The target was a subtilase-type protease inhibitor from an unclassified Streptomyces.

Target sequence: MVFTVAHGSGAPTDTVMRASTLSCSYTAEGTHPAPRAACDALNATDGELDRLLATPNASRACPKHFAPVTVTADGVLHGRRVAWKHTFSNACMMSATLNGNPVYAF

Starting nanobody, numbered sequentially: EVQLQASGGGLVQAGGSLRLSCAASRSIAGAFNLGWYRQAPGKQRELVASIFINGYTKYPDSVKGRFAISRDNAENTVYLQMNSLKPEDTAVYYCNTIDRYFRMFWGQGTQVTVSS

Backbone model:
Amino acid sequence: MVFTVAHGSGAPTDTVMRASTLSCSYTAEGTHPAPRAACDALNATDGELDRLLATPNASRACPKHFAPVTVTADGVLHGRRVAWKHTFSNACMMSATLNGNPVYAF
Amino acid sequence: EVQLQASGGGLVQAGGSLRLSCAASRSIAGAFNLGWYRQAPGKQRELVASIFINGYTKYPDSVKGRFAISRDNAENTVYLQMNSLKPEDTAVYYCNTIDRYFRMFWGQGTQVTVSS
């Protein structure tokens, strides 16, 4: 699995700001700084990666400006091909949604 | 934890300039995003300037060309240079960081008042 954070709405020319690799087999491995915690969170999605965005109540009010940031997940998870992405309207909304999510904490 | 201290606000005549500073209690070198926001009475907080870890900057049209965000990683400080100030720029200005783990921290506001 490869995870990226990029400026933009997911266009191929968007600048990738951060990337991490993660292998969730018998052992949790990769360039991810906390691979076990990331694998546990990823496995808890049961292959539905939109569940990474199901944060209860973002308590922080964010301005509604448009400066998009896109997160991606690509590779193989439990024998299935994954090609998933989500675009946040701005960095504040991304922080409010992903705060404490270990998968993108790299 | 990052503690942020914003300063440099004050009263200035229209057409004037101010430089806001936001001192961080920890290194900002790895911060994913640094930003300045403002809130005028009766209005919602709005983005004024933002800078990403890769150096990309974002400004709303209302301040583009007049305001410039910068960072000094050695001094752990974020700046907002505000030029050609207008009465409409009157607000409380807040600095903000999003760290490498996507945790968000806000500073206390500094008042900017632009007289006509």

All the structures and binding effects that follow were predicted by computation, and none was measured.

## Candidate 1: F102Y

We began with F102Y in the binder's CDR3, where Phe102 lay against the target's Arg18, Met94 and Tyr104 and made a backbone hydrogen bond to Ser95. Of the two, the incumbent starting design and this variant, the incumbent was predicted to bind far better. The variant could not be placed reliably, so no contacts explained why one added hydroxyl cost so much.

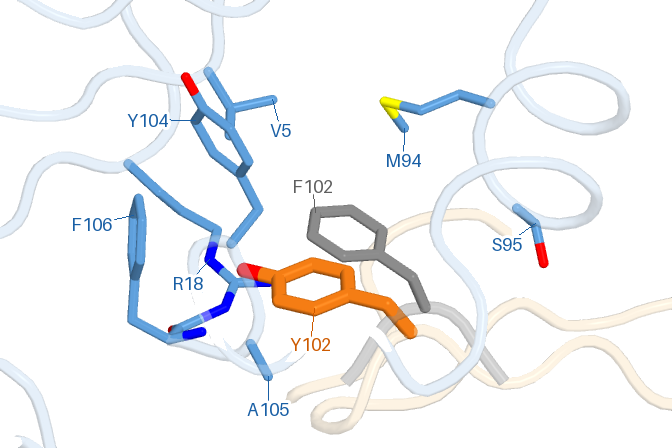
F102Y laid onto the earlier pose near target Arg18, Met94 and Tyr104, with the old side chain gray, the new orange and the target blue. The close-ups each come from a single predicted structure, whose polar contacts are dashed; the text follows the consensus of the predictions, so the two can differ.

## Candidate 2: N33M+N54D

The binder's Asn33, in CDR1, touched the target's helical Ala91, while Asn54, in CDR2, touched Met17 on a strand. N33M+N54D was expected to lower affinity sharply. Again the binding position was uncertain, and neither substitution could be blamed individually.

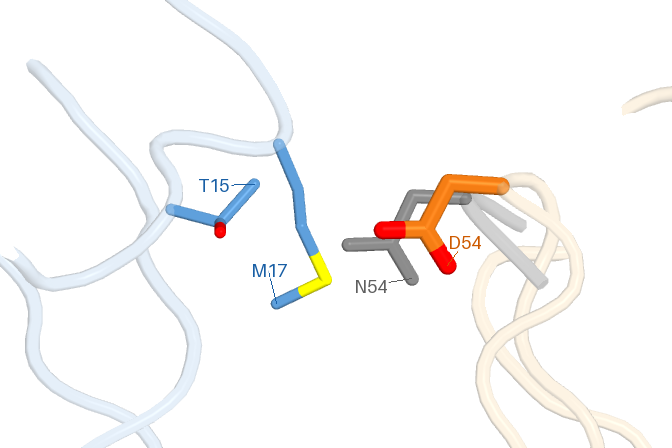
N54D laid onto the earlier pose beside target Thr15 and Met17.

## Candidate 3: K58Y

K58Y replaced a CDR2 lysine that rested on Ala67 in a target loop. Set against the incumbent, its predicted binding was superior. Tyr58 reached both His65 and Ala67, and a broad ring probably covered this loop better than a flexible, charged chain. Although binder Arg100 lost a backbone hydrogen bond to target Arg18, and binder Met104 left Ser95, this became the incumbent.

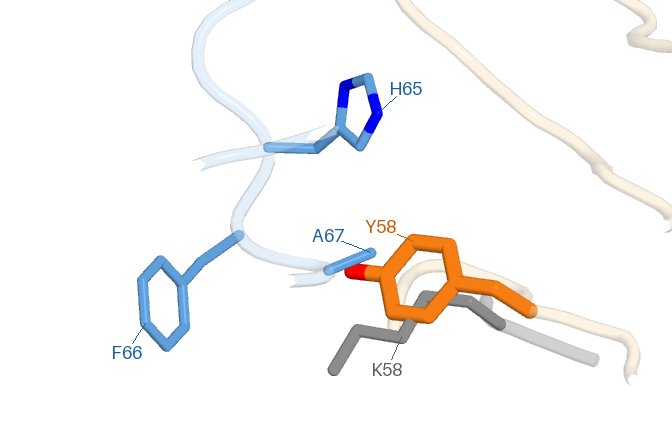
K58Y beside target His65, Phe66 and Ala67.

## Candidate 4: Y56A

Nearby in CDR2, Tyr56 leaned on the target's His7. When Y56A was introduced, modelled binding weakened. Alanine made no lasting contact, and the binder's Asn54 also lost a hydrogen bond to His7. The ring probably both covered the histidine and helped position its neighbor.

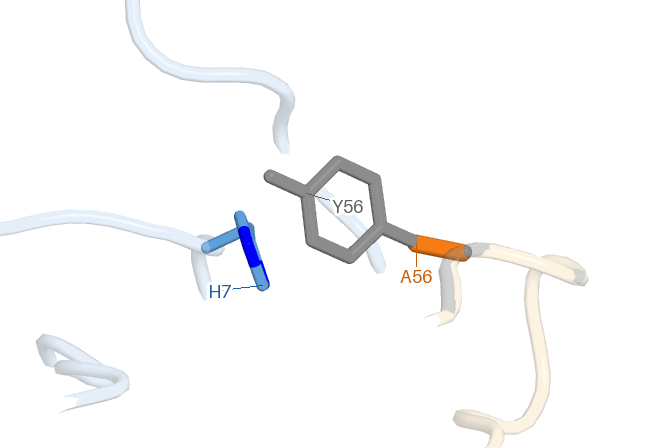
Y56A beside target His7.

## Candidate 5: N33E

N33E altered the binder asparagine facing the target's Ala91. The prediction: likely a far poorer binder than the incumbent. Glu33 only grazed Ala91, and binder Phe52 lost target Val69, although binder Arg100 gained a hydrogen bond to the backbone of target Phe106. A longer, charged side chain seemed ill suited to this small nonpolar patch.

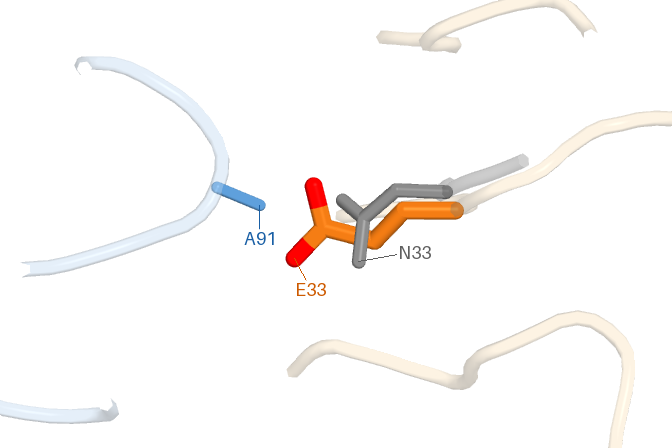
N33E beside target Ala91.

## Candidate 6: F102I

F102I replaced the binder ring that now contacted the target's Met94, Ser95, Leu98 and Tyr104. Its computed affinity came out behind the incumbent's. Isoleucine held the first three but missed Tyr104, and binder Tyr101 lost its backbone hydrogen bond with target Gly100. New contacts with target Arg18 elsewhere apparently did not compensate, so a greasy side chain alone seemed insufficient.

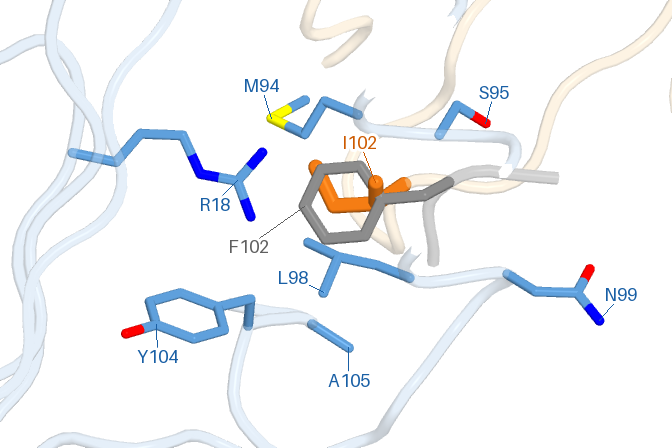
F102I among target Met94, Ser95, Leu98 and Tyr104.

## Candidate 7: N54D+F102Y

N54D+F102Y paired two earlier substitutions, now alongside Tyr58. Binder Asn54 hydrogen-bonded to target His7 and touched Met17, while Phe102 sat against Met94, Ser95, Leu98 and Tyr104. Between incumbent and variant, the better predicted binder was the variant, and both substitutions were carried forward.

Asp54 kept the asparagine's contacts. Tyr102 kept the ring's packing and added hydrogen bonds to target Arg18 and the Tyr104 backbone. Binder Phe32 also gained target Ala91, and Ile53 gained Arg18. The new bonds plausibly helped, but neither substitution was isolated here, and F102Y alone had fared badly in the starting design. Its value apparently depended on context.

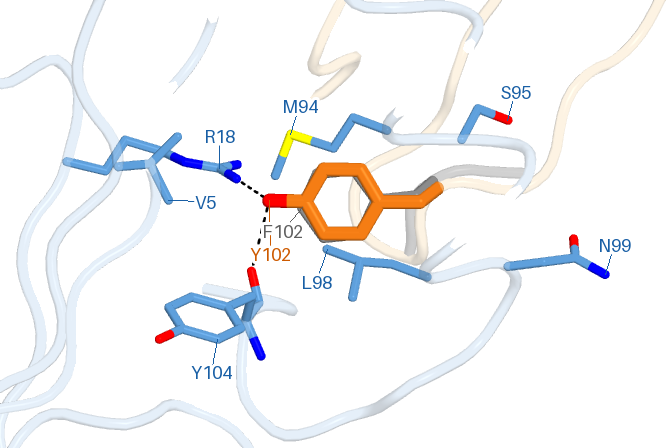
F102Y among target Arg18, Met94, Leu98 and Tyr104.

## Candidate 8: N33E+Y102F

N33E+Y102F changed the binder's contact with target Ala91 and removed the hydroxyl from Tyr102, which bonded to Arg18 and Tyr104. The pair was expected to reduce affinity. Glu33 still touched Ala91, but Phe102 lacked both added hydrogen bonds, and binder Ile53 left Arg18. Because N33E had already been costly alone, we could not pin the decline on the hydroxyl.

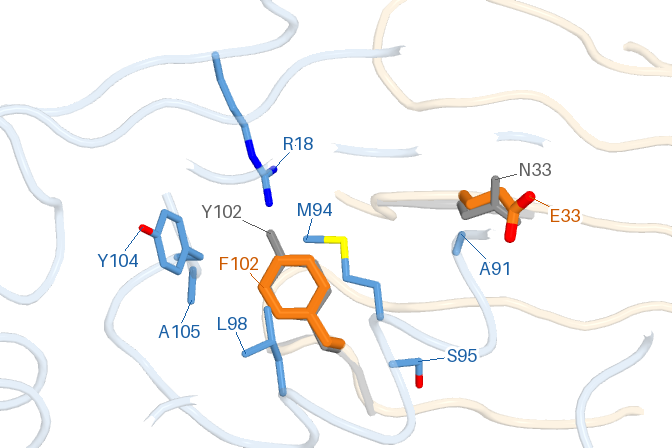
Y102F and N33E with target Arg18, Ala91 and Tyr104.

## Candidate 9: F52R

F52R replaced a CDR2 ring spanning the target's His7, Met17, Val69 and Ala91. Against the incumbent, its modelled binding proved far inferior. Arginine hydrogen-bonded to His7 and the backbones of Ala67 and Pro68, but abandoned Val69 and Ala91, while binder Asp54 lost His7. New polar bonds were probably poor payment for placing a charge on this largely hydrophobic surface.

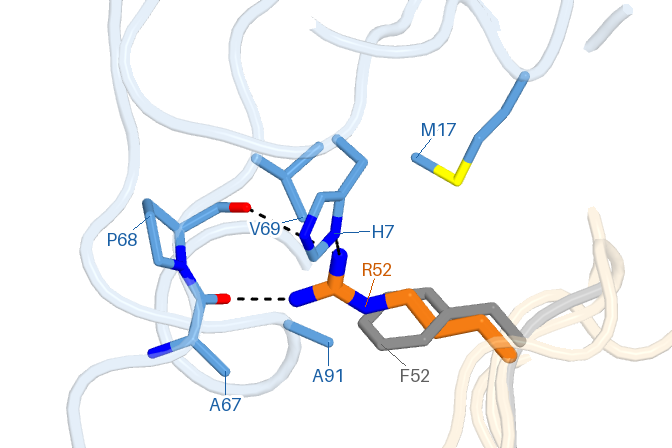
F52R among target His7, Met17, Ala67, Pro68, Val69 and Ala91.

## Candidate 10: Y102N

Y102N removed the binder ring that linked target Arg18 with Met94, Ser95, Leu98 and Tyr104. With it, predicted binding was left essentially unchanged, and the incumbent stayed. Asn102 kept only Leu98 and the hydrogen bonds to Ser95 and the Tyr104 backbone, while binder Phe32 and Arg100 picked up Arg18. Those bonds and that rearrangement may have offset the lost packing.

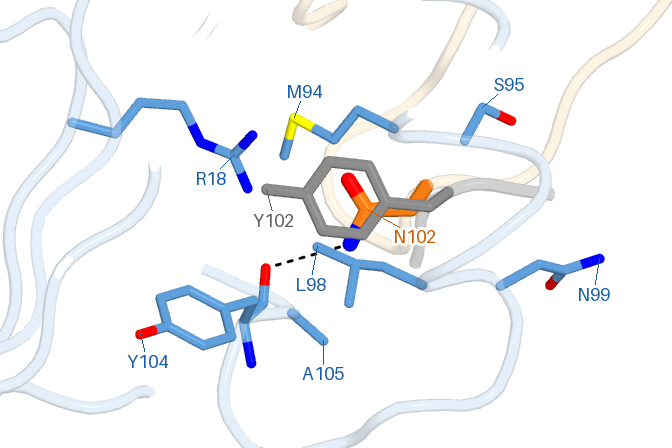
Y102N among target Arg18, Ser95, Leu98 and Tyr104.

## Candidate 11: Y56F+Y58W

Y56F+Y58W exchanged two binder rings, one on target His7 and the other on His65 and Ala67. The prediction: likely on par with the incumbent, which we kept. Both new rings held the same partners, though binder Phe32 lost target Ala91. Aromatic coverage seemed to matter more here than either hydroxyl.

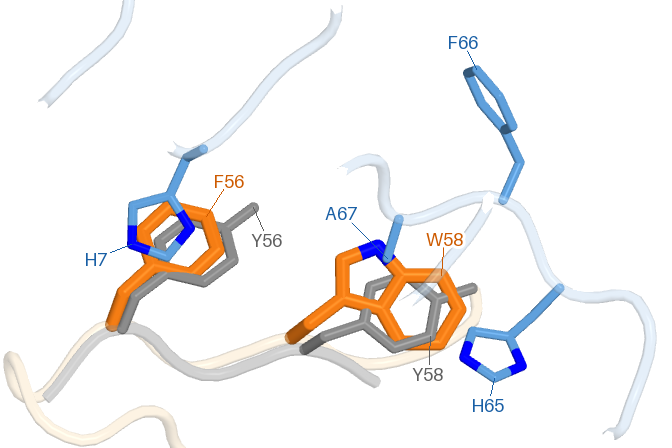
Y58W and Y56F with target His7, His65 and Ala67.

## Candidate 12: D54E+Y58M

D54E+Y58M lengthened the binder acid beside target His7 and Met17 and replaced the ring on His65 and Ala67. Its predicted affinity fell behind the incumbent's. Glu54 preserved the aspartate's contacts, but Met58 reached only Ala67, and binder Phe32 lost target Ala91. Uncovering His65 was a plausible cause, though the substitutions were not separated.

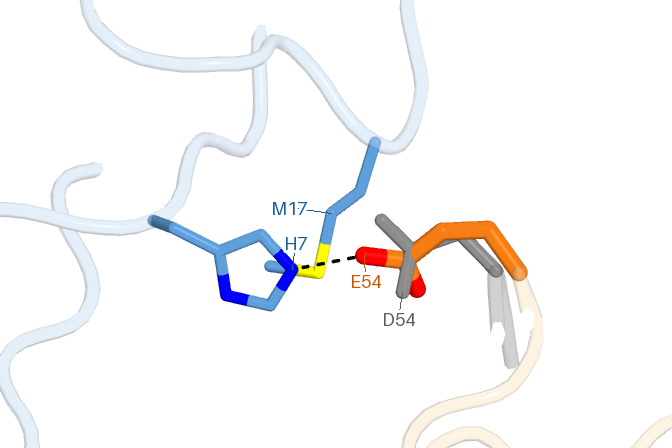
D54E beside target His7 and Met17.

## Candidate 13: D54Y

D54Y alone changed the binder aspartate that hydrogen-bonded to target His7 and touched Met17. Of the two designs, the incumbent was by far the better computed binder. Tyr54 retained Met17 but lost His7 entirely, and binder Phe32 traded target Ala91 for Arg18. This position probably needed a more compact polar group that could meet the histidine.

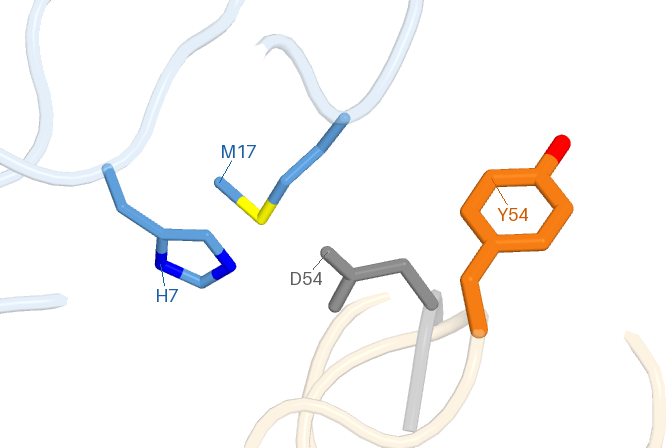
D54Y beside target His7 and Met17.

## Candidate 14: I98T+Y102W

In CDR3, Ile98 lay on the target helix at Ala91 and Ser95, and Tyr102 reached from that helix to Arg18 and Tyr104. I98T+Y102W was expected to lower affinity greatly. Thr98 merely brushed Ser95, and binder Phe32 and Asn33 also lost Ala91. Trp102 kept most contacts and added Val5, but lost the Arg18 bond. Exposing Ala91 may have mattered, although either substitution could have been responsible.

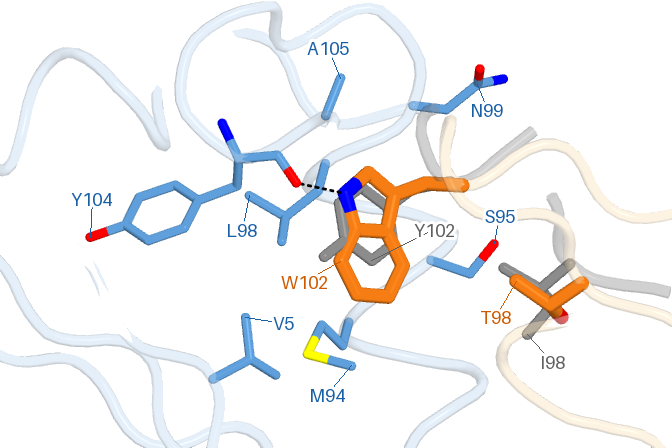
Y102W and I98T with target Val5, Met94, Ser95 and Tyr104.

## Candidate 15: Y58A+Y102S

Y58A+Y102S shrank two binder tyrosines, one on target His65 and Ala67, the other amid Arg18, Met94, Ser95, Leu98 and Tyr104. Compared with the incumbent, its predicted binding was greatly inferior. Ala58 scarcely reached Ala67, Ser102 kept only Leu98 and its backbone bond to Ser95, and the nanobody shifted. Loosening two separate anchors together probably unseated it.

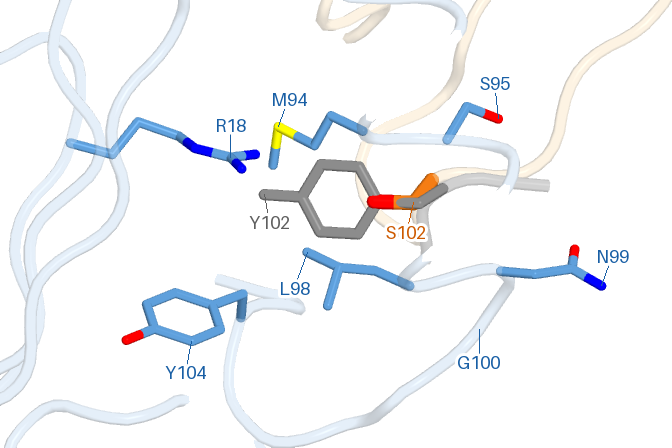
Y102S among target Arg18, Ser95, Leu98 and Tyr104.

## Candidate 16: D54L+Y58K

D54L+Y58K replaced the binder's hydrogen-bond partner for target His7 and returned lysine to the site facing His65 and Ala67. With both introduced, modelled binding weakened severely, and no dependable pose emerged. Leucine's side chain cannot hydrogen-bond, and lysine had already trailed tyrosine, so both may have contributed.

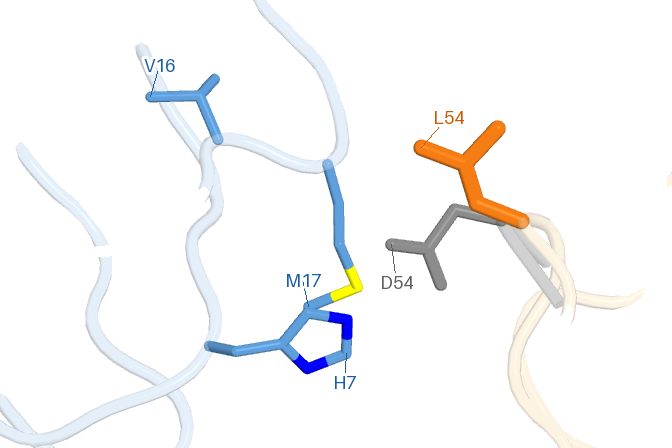
D54L laid onto the earlier pose beside target His7, Val16 and Met17.

## Candidate 17: Y102Q

Y102Q put an amide one carbon longer than asparagine in place of the binder ring bonded to target Arg18 and Tyr104. The prediction: likely a much poorer binder than the incumbent. Gln102 held Ser95 and Leu98 but made neither of those bonds, and the pose moved. Asparagine had kept the Tyr104 backbone bond, suggesting that precise geometry mattered more than polarity alone.

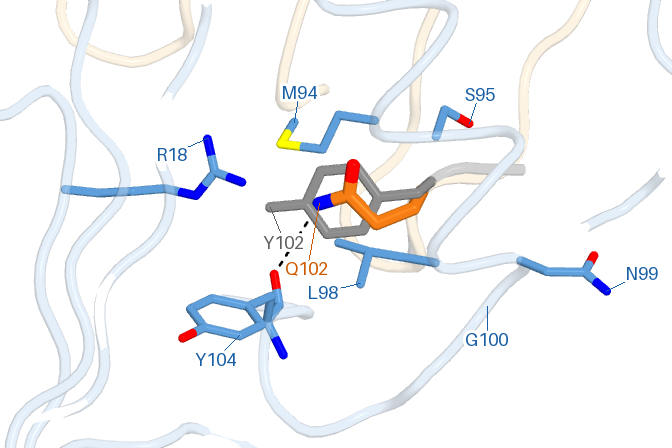
Y102Q among target Arg18, Ser95, Leu98 and Tyr104.

## What the target wanted

The best design was candidate 7, carrying N54D+K58Y+F102Y. It was predicted to bind far better than the start, with a confidently modelled interface.

Final sequence: EVQLQASGGGLVQAGGSLRLSCAASRSIAGAFNLGWYRQAPGKQRELVASIFIDGYTYYPDSVKGRFAISRDNAENTVYLQMNSLKPEDTAVYYCNTIDRYYRMFWGQGTQVTVSS

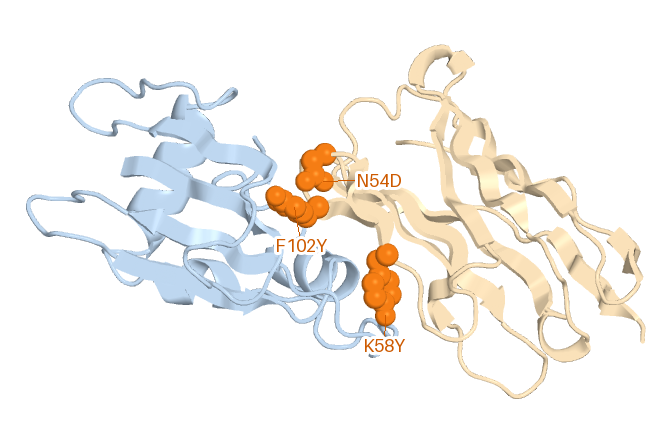
The final complex, with the target pale blue, the binder pale orange and the changed side chains as orange spheres.

The predictions favored an aromatic CDR2: Phe52 on the target's Met17, Val69 and Ala91, a ring at 56 on His7, and tyrosine or tryptophan at 58 across His65 and Ala67. Binder position 54 did best with a small polar partner for His7, with aspartate in the final design. Around the target's Ala91, they favored keeping the binder's Asn33 and hydrophobic Ile98, though Ile98 was never changed alone.

At binder position 102, they favored a side chain that hydrogen-bonded to the target's Tyr104 backbone. Tyrosine did so while also reaching Arg18, given suitable residues elsewhere, and asparagine did about as well.

The predictions argued against glutamate at 33, arginine at 52, tyrosine at 54, nonaromatic residues at 56 or 58, and isoleucine or glutamine at 102.